# Point mutations in a nanobody against a HicB-like antitoxin

The target is a HicB-like antitoxin domain-containing protein from Cyanobacteriota: MKYSILIQWSEEDKTYIASLPEWGKYAQTHGESYEEALENAKQVLADLVYAYEEMGKPLPQLQNLQTI

The starting binder is a 126-residue nanobody: EVQLVESGGGLVQPGGSLRLSCAASGRTISDLVLAWYRQAPGKGRELVAGILYKDLILYADSVKGRFTISRDNAKNTLYLQMNSLRPEDTAVYYCAAGEKDLDIDGGPTTKRYPYWGQGTLVTVSS

Structure prediction before any mutation:
Amino acid sequence: MKYSILIQWSEEDKTYIASLPEWGKYAQTHGESYEEALENAKQVLADLVYAYEEMGKPLPQLQNLQTI
Amino acid sequence: EVQLVESGGGLVQPGGSLRLSCAASGRTISDLVLAWYRQAPGKGRELVAGILYKDLILYADSVKGRFTISRDNAKNTLYLQMNSLRPEDTAVYYCAAGEKDLDIDGGPTTKRYPYWGQGTLVTVSS
Repeated sequence: MKYSILIQWSEEDKTYIASLPEWGKYAQTHGESYEEALENAKQVLADLVYAYEEMGKPLPQLQNLQTI
Repeated sequence: EVQLVESGGGLVQPGGSLRLSCAASGRTISDLVLAWYRQAPGKGRELVAGILYKDLILYADSVKGRFTISRDNAKNTLYLQMNSLRPEDTAVYYCAAGEKDLDIDGGPTTKRYPYWGQGTLVTVSS
């Protein structure tokens, strides 16, 4: 899988937020460290791929890195 | 060991509503990933709604905005609220559950949901 994972510290929530941008704004999880947030995001990603296939949905297109 | 028992199926007119329940025993549903599948006559099973890892909720496009998946951890029960029902929603509906921790590098994933209920029939007909 070549999908993106973005990990950012949230001062508001006092946690690391891991986002899956190709999968929409609600596709995110968190962790108390970079490693925990990444591991949770990898599990969420695996579930999303499985669920899309079980629904007969096409997987999202990969995002390209973007500059301004 | 997990046992799942669906209820709430029946005959309903187009545009109607129905609420399915899935009572779990043997395990606490907060420890599981949870799904509703359906199988229409002559078709394969398809996932219609899921509570995935870390409580991510997902719906098939065909039911989005009409169906709502939820759970009650105190009652150890999974629900599917089905509104604005259409004849194409006619199917046997199955509750399914699996372990939260999926082996990401595993082979073909026919084992994501090893636990299944017996199914409950929903018929949408005028």

The site centres on a helical stretch of the target from Asn40 to Met55, with neighbouring loop residues. It mixes polar, charged and hydrophobic side chains, and faces the binder's framework and its CDR2 and CDR3 loops. Numbering is sequential along each chain and follows no antibody scheme.

All structures and changes in binding reported here are computed predictions, not measurements. Each trial mutates the best binder so far, called the parent.

## 1. Arginine 112 to methionine

With the parent as the baseline, arginine 112 to methionine lowers predicted affinity. Arg112, in CDR3, forms a salt bridge with target Asp47 and lies against target Tyr50. Methionine is long but cannot pair with an acid. The variant has no reliable modelled pose, so its contacts are unknown.

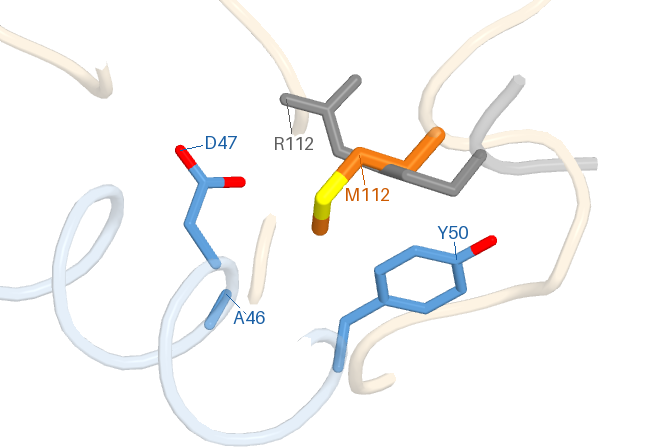
Arginine 112 (gray) to methionine (orange), with target Ala46, Asp47 and Tyr50 in blue. Each close-up shows one of several predicted models, with close polar atoms joined by dashes; the text counts only contacts that most of the models share.

## 2. Tyrosine 53 to serine

Tyrosine 53 to serine in CDR2 is expected to lower affinity. Tyr53 hydrogen-bonds to target Asn40, covers target Asn40, Gln43 and Val44, and makes a backbone hydrogen bond to target Asp47. Serine is probably too small to fill that space, though the variant cannot be placed with confidence.

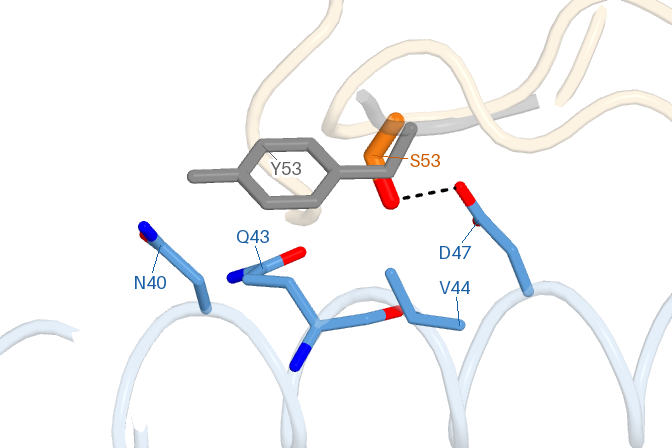
Tyrosine 53 to serine, with target Asn40, Gln43, Val44 and Asp47.

## 3. Arginine 112 to glutamine

For arginine 112 to glutamine, the predicted verdict is a loss. No dependable pose emerges, but the result suggests that a neutral polar group cannot replace the positive charge beside target Asp47.

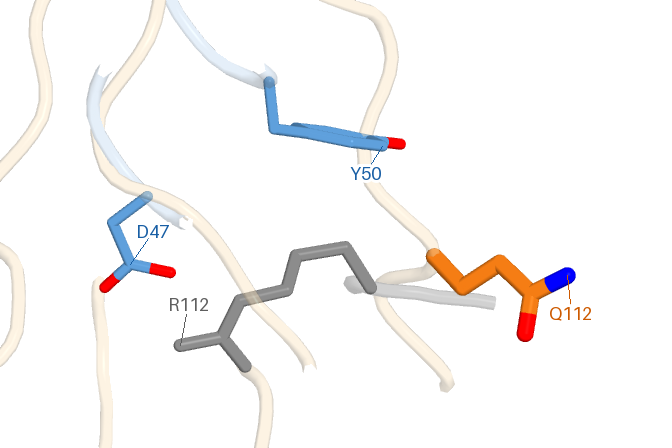
Arginine 112 to glutamine, overlaid on the parent's pose, with target Asp47 and Tyr50.

## 4. Leucine 102 to arginine

On changing leucine 102 to arginine, modelled binding rises. This CDR3 position keeps its backbone hydrogen bond to target Gln43 and adds a salt bridge to target Asp47, the likely source of the gain. Binder Lys64 also no longer sits near the like charge of target Lys57. The variant becomes the parent.

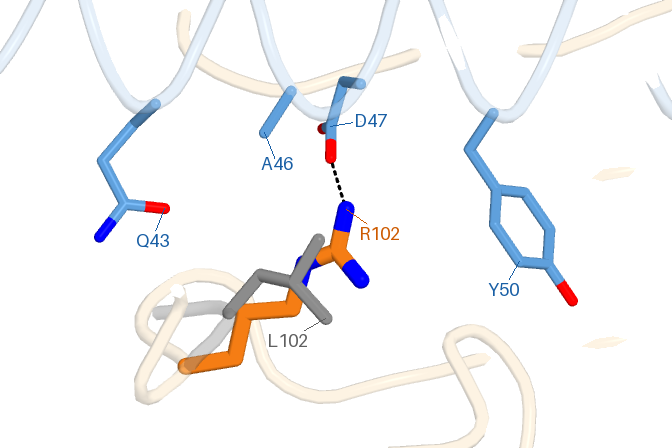
Leucine 102 to arginine, with target Gln43, Ala46, Asp47 and Tyr50.

## 5. Lysine 111 to asparagine

Lysine 111 to asparagine is predicted to be an improvement. Lys111 in CDR3 has no stable target contact, and asparagine only grazes target Tyr50. The benefit may be indirect: binder Thr109 now rests on target Tyr50, binder Leu58 meets target Leu48, and binder Arg102 adds a hydrogen bond to target Gln43. The mutation is carried forward.

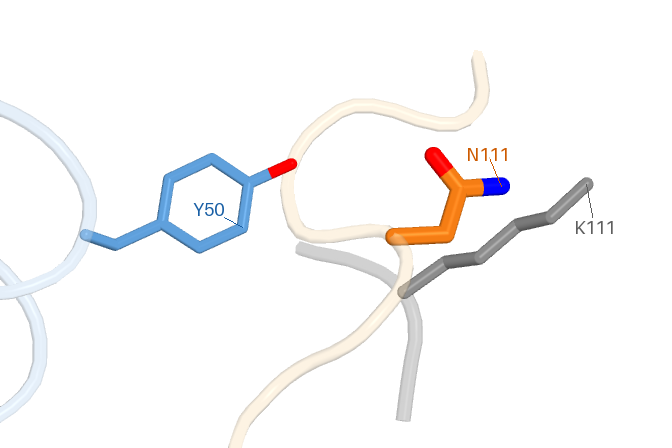
Lysine 111 to asparagine, with target Tyr50.

## 6. Tyrosine 59 to tryptophan

With tyrosine 59 to tryptophan in place, predicted binding is weaker than the parent's. Tyr59 in CDR2 only brushes target Met55, and tryptophan makes similarly faint contact with target Met55 and Lys57. These contacts do not explain the loss.

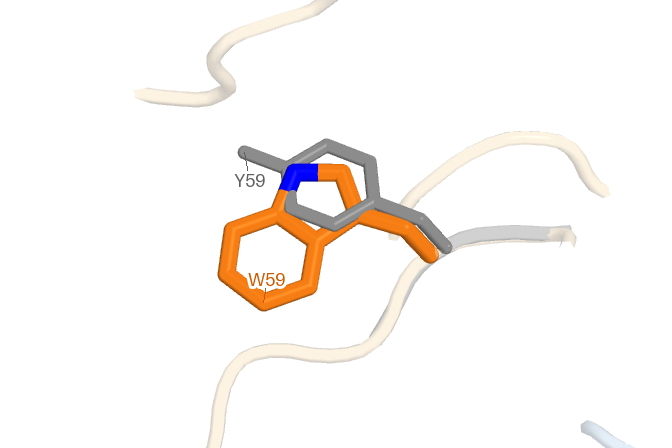
Tyrosine 59 to tryptophan, with no target residue close enough to draw.

## 7. Leucine 58 to valine

Relative to the parent, leucine 58 to valine raises computed affinity. Leu58 in CDR2 lies against target Leu48, Tyr52 and Met55, whereas valine just reaches target Leu48 and Ala51. Binder Leu52 gains contact with target Ala51, while binder Arg102 loses its added hydrogen bond to target Gln43. The shorter hydrophobic side chain may let its neighbours settle closer. Val58 is kept.

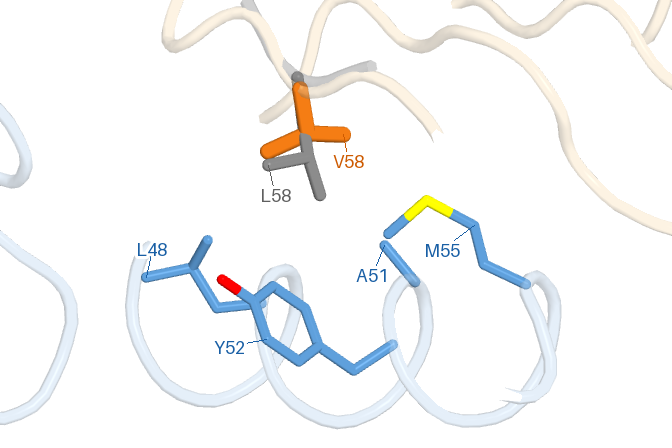
Leucine 58 to valine, with target Leu48, Ala51, Tyr52 and Met55.

## 8. Arginine 112 to phenylalanine

Arginine 112 to phenylalanine is expected to lower affinity sharply. The ring sits against target Asp47 and Tyr50 but loses the salt bridge to the former and a backbone hydrogen bond to the latter. Binder Arg102 also loses its backbone bond to target Gln43. New packing by binder Lys54 and Val58 apparently cannot offset these polar losses.

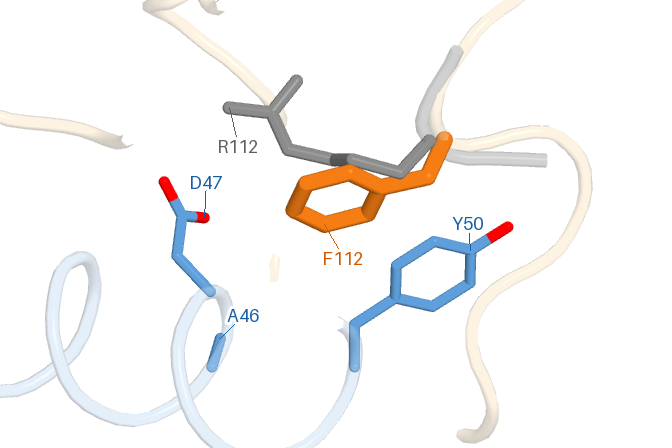
Arginine 112 to phenylalanine, with target Ala46, Asp47 and Tyr50.

## 9. Tyrosine 53 to serine

In the current parent, tyrosine 53 to serine gives a predicted loss. Serine keeps the backbone bond to target Asp47 and adds another hydrogen bond to it, but gives up target Asn40, Gln43 and Val44. Binder Lys54 picks up contacts with target Asn40 and Val44, seemingly too little to replace the ring.

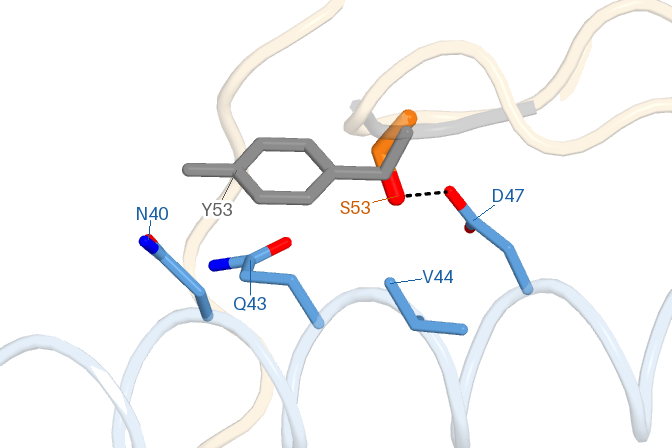
Tyrosine 53 to serine, with target Asn40, Gln43, Val44 and Asp47.

## 10. Lysine 54 to aspartate

On changing lysine 54 to aspartate, modelled binding holds steady. This CDR2 residue trades contact with target Asn40 for packing and a hydrogen bond at target Thr29, and binder Val58 meets target Met55. The sign of the charge here seems to matter little. The parent is unchanged.

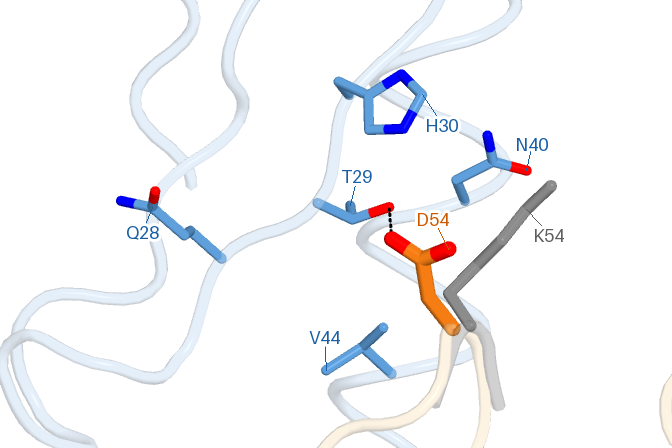
Lysine 54 to aspartate, with target Gln28, Thr29, His30, Asn40 and Val44.

## 11. Lysine 54 to glycine

Lysine 54 to glycine is a predicted improvement. Contact with target Asn40 disappears and glycine makes no lasting replacement, so the contacts do not account for the gain. Glycine may allow a more relaxed backbone conformation beside binder Tyr53. This variant becomes the parent.

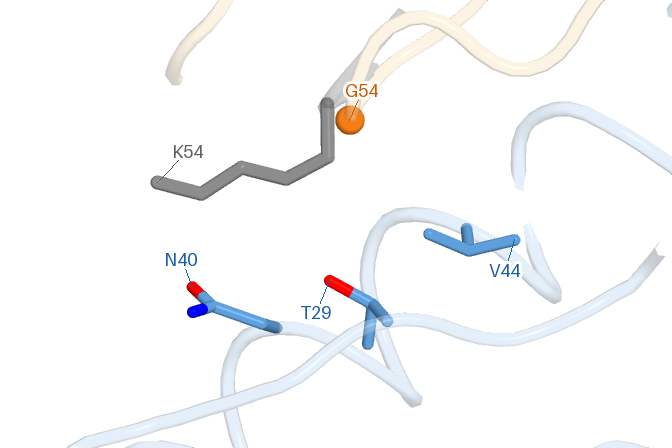
Lysine 54 to glycine, with target Thr29, Asn40 and Val44.

## 12. Tyrosine 53 to alanine

With tyrosine 53 to alanine in place, the binder is predicted to engage the target less well than the parent does. Alanine still touches target Gln43 and Val44 and keeps the backbone bond to target Asp47. Like serine, it loses the packing and hydrogen bond at target Asn40, suggesting that tyrosine's reach matters.

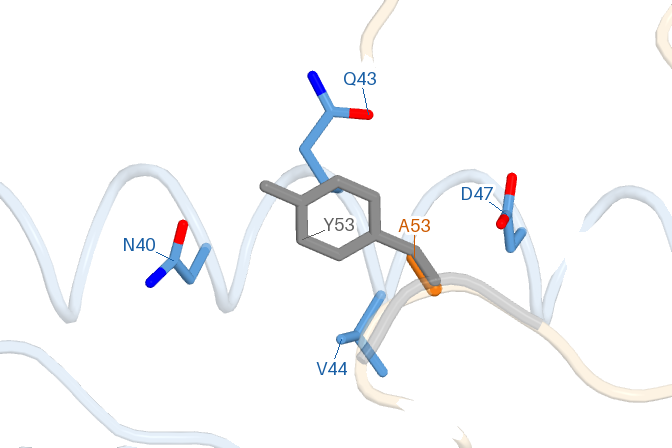
Tyrosine 53 to alanine, with target Asn40, Gln43, Val44 and Asp47.

## 13. Arginine 102 to tyrosine

Against the parent, arginine 102 to tyrosine lowers predicted affinity. The backbone bond to target Gln43 survives, but the salt bridge to target Asp47 goes, and binder Thr109 leaves target Tyr50. Leucine and tyrosine both trail arginine here, which points to the value of its charge.

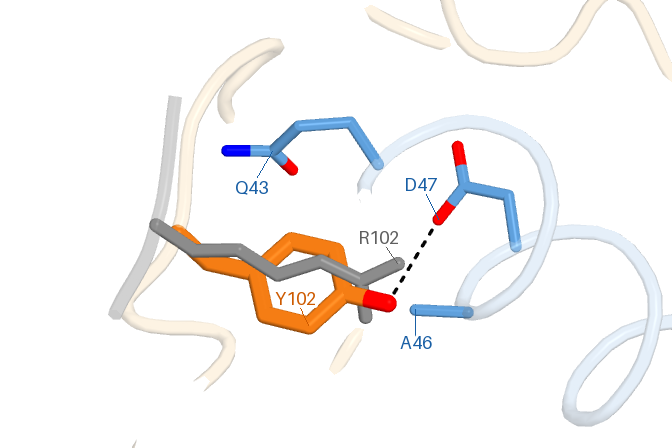
Arginine 102 to tyrosine, with target Gln43, Ala46 and Asp47.

## 14. Valine 58 to glutamate

Valine 58 to glutamate is expected to reduce affinity greatly. In this parent, Val58 rests against target Met55. The variant's pose is uncertain, but burying a carboxylate in this hydrophobic patch would plausibly be costly.

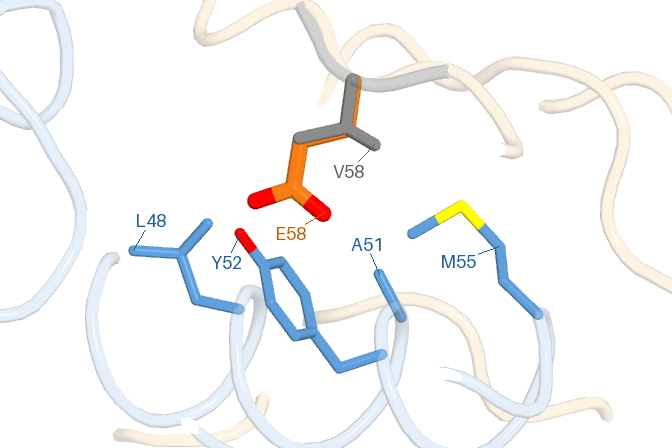
Valine 58 to glutamate, overlaid on the parent's pose, with target Leu48, Ala51, Tyr52 and Met55.

## 15. Aspartate 101 to serine

For aspartate 101 to serine, the computed verdict is neutral. Either residue at this CDR3 position only skims target Gln43, consistent with a peripheral role. Binder Ile104 gains contact with target Ala46 to no evident benefit, and the parent stays.

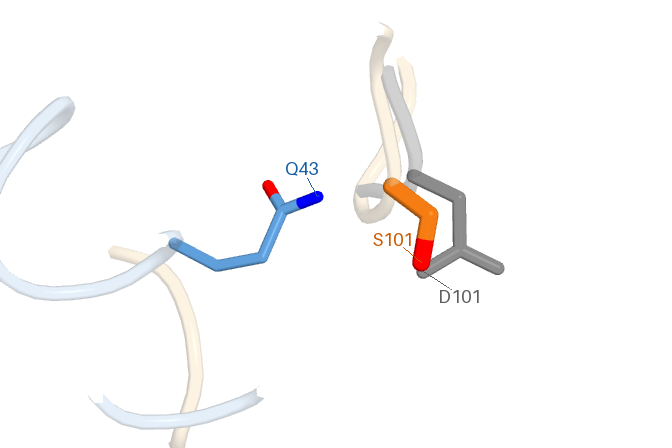
Aspartate 101 to serine, with target Gln43.

## 16. Isoleucine 104 to leucine

On changing isoleucine 104 to leucine, modelled binding stays about the same. Both isomers pack from CDR3 against target Lys42 and Gln43. Leucine also reaches target Ala46, and binder Arg102 regains a hydrogen bond to target Gln43, yet the two side chains appear interchangeable. Ile104 remains.

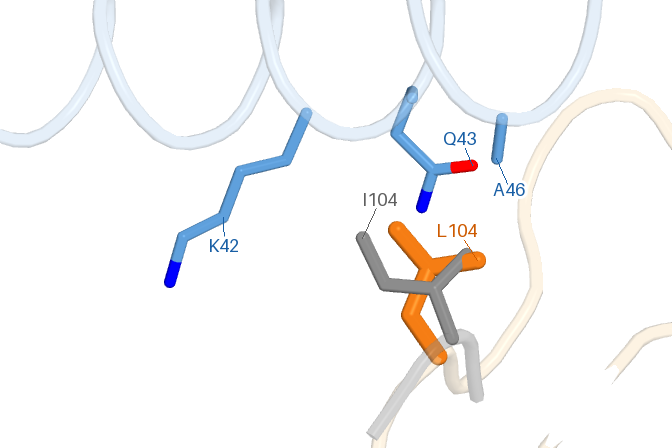
Isoleucine 104 to leucine, with target Lys42, Gln43 and Ala46.

## 17. Leucine 52 to tyrosine

Leucine 52 to tyrosine is predicted to be a large setback. Leu52 in CDR2 fits against target Asp47, Leu48 and Ala51, and tyrosine loses the Leu48 contact. The backbone hydrogen bond between binder Leu47 and target Glu54 also breaks, while binder Leu56 and Thr109 part from target Ala27 and Tyr50, respectively. The bulky ring may shift the wider interface.

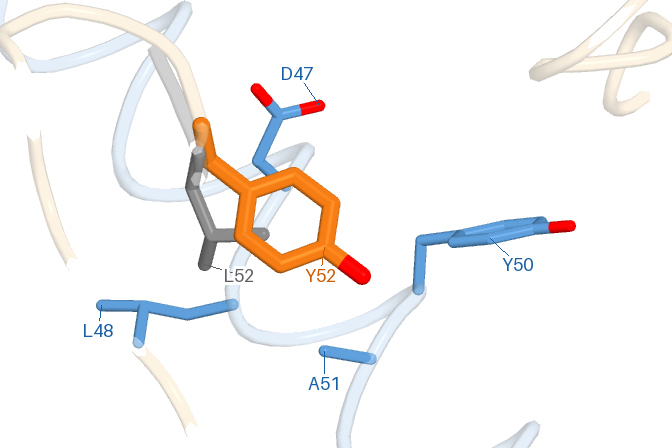
Leucine 52 to tyrosine, with target Asp47, Leu48, Tyr50 and Ala51.

## 18. Leucine 52 to arginine

With leucine 52 to arginine in place, predicted binding is far weaker than the parent's. No trustworthy pose is available. Although target Asp47 is nearby, a long, charged side chain probably fits poorly where leucine meets target Leu48 and Ala51.

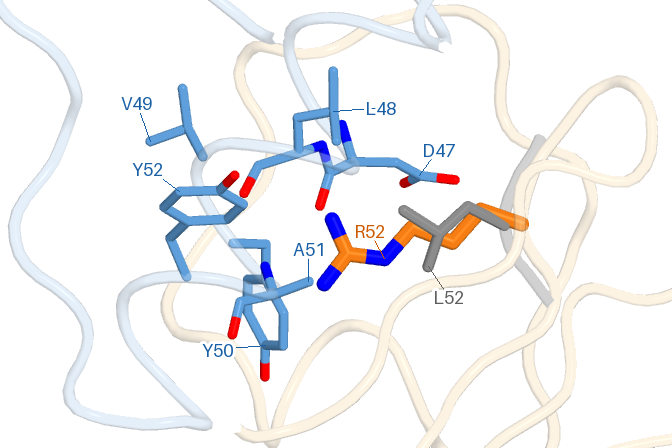
Leucine 52 to arginine, overlaid on the parent's pose, with target Asp47 through Tyr52.

## The final design

The best design overall is the variant from trial 11: EVQLVESGGGLVQPGGSLRLSCAASGRTISDLVLAWYRQAPGKGRELVAGILYGDLIVYADSVKGRFTISRDNAKNTLYLQMNSLRPEDTAVYYCAAGEKDRDIDGGPTTNRYPYWGQGTLVTVSS

It combines leucine 102 to arginine, lysine 111 to asparagine, leucine 58 to valine and lysine 54 to glycine. Its predicted binding is far better than that of the start, and its interface is modelled with confidence.

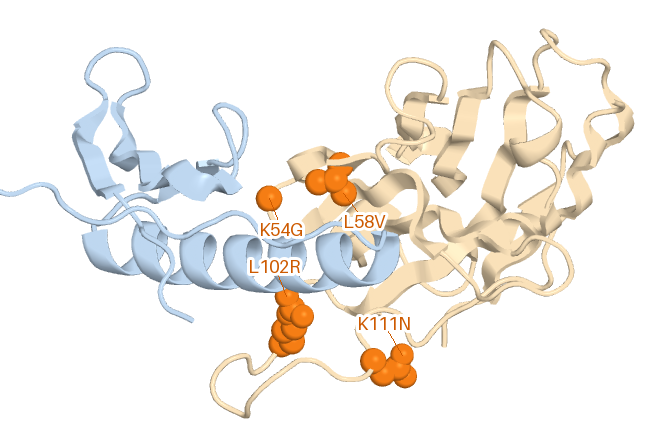
The final complex, with the target pale blue, the binder pale orange and the side chains that differ from the start as orange spheres.

## What the target wants from a binder

The predictions favor arginines at binder positions 102 and 112, both paired with target Asp47, and tyrosine at 53, spanning target Asn40, Gln43 and Val44. They favor modest aliphatic side chains, binder Leu52 and Val58, on the hydrophobic patch around target Leu48, Ala51 and Met55. Glycine at binder position 54 and asparagine at 111 are preferred to lysine despite making little contact, while 101 and 104 tolerate the mutations tried.

Other contacts support the modelled interface but are untested. Binder framework residues Tyr37, Leu47 and Ala60 gather around target Glu54 and Met55, and binder Thr109 and Tyr113 lie against target Tyr50. Binder Asp61 and Asp105 form salt bridges with target Lys57 and Lys42, respectively.

In the binder, the predictions disfavor neutral residues at 102 or 112, small ones at 53 and tryptophan at 59. The heaviest predicted penalties fall on phenylalanine at 112, glutamate at 58, and tyrosine or arginine at 52.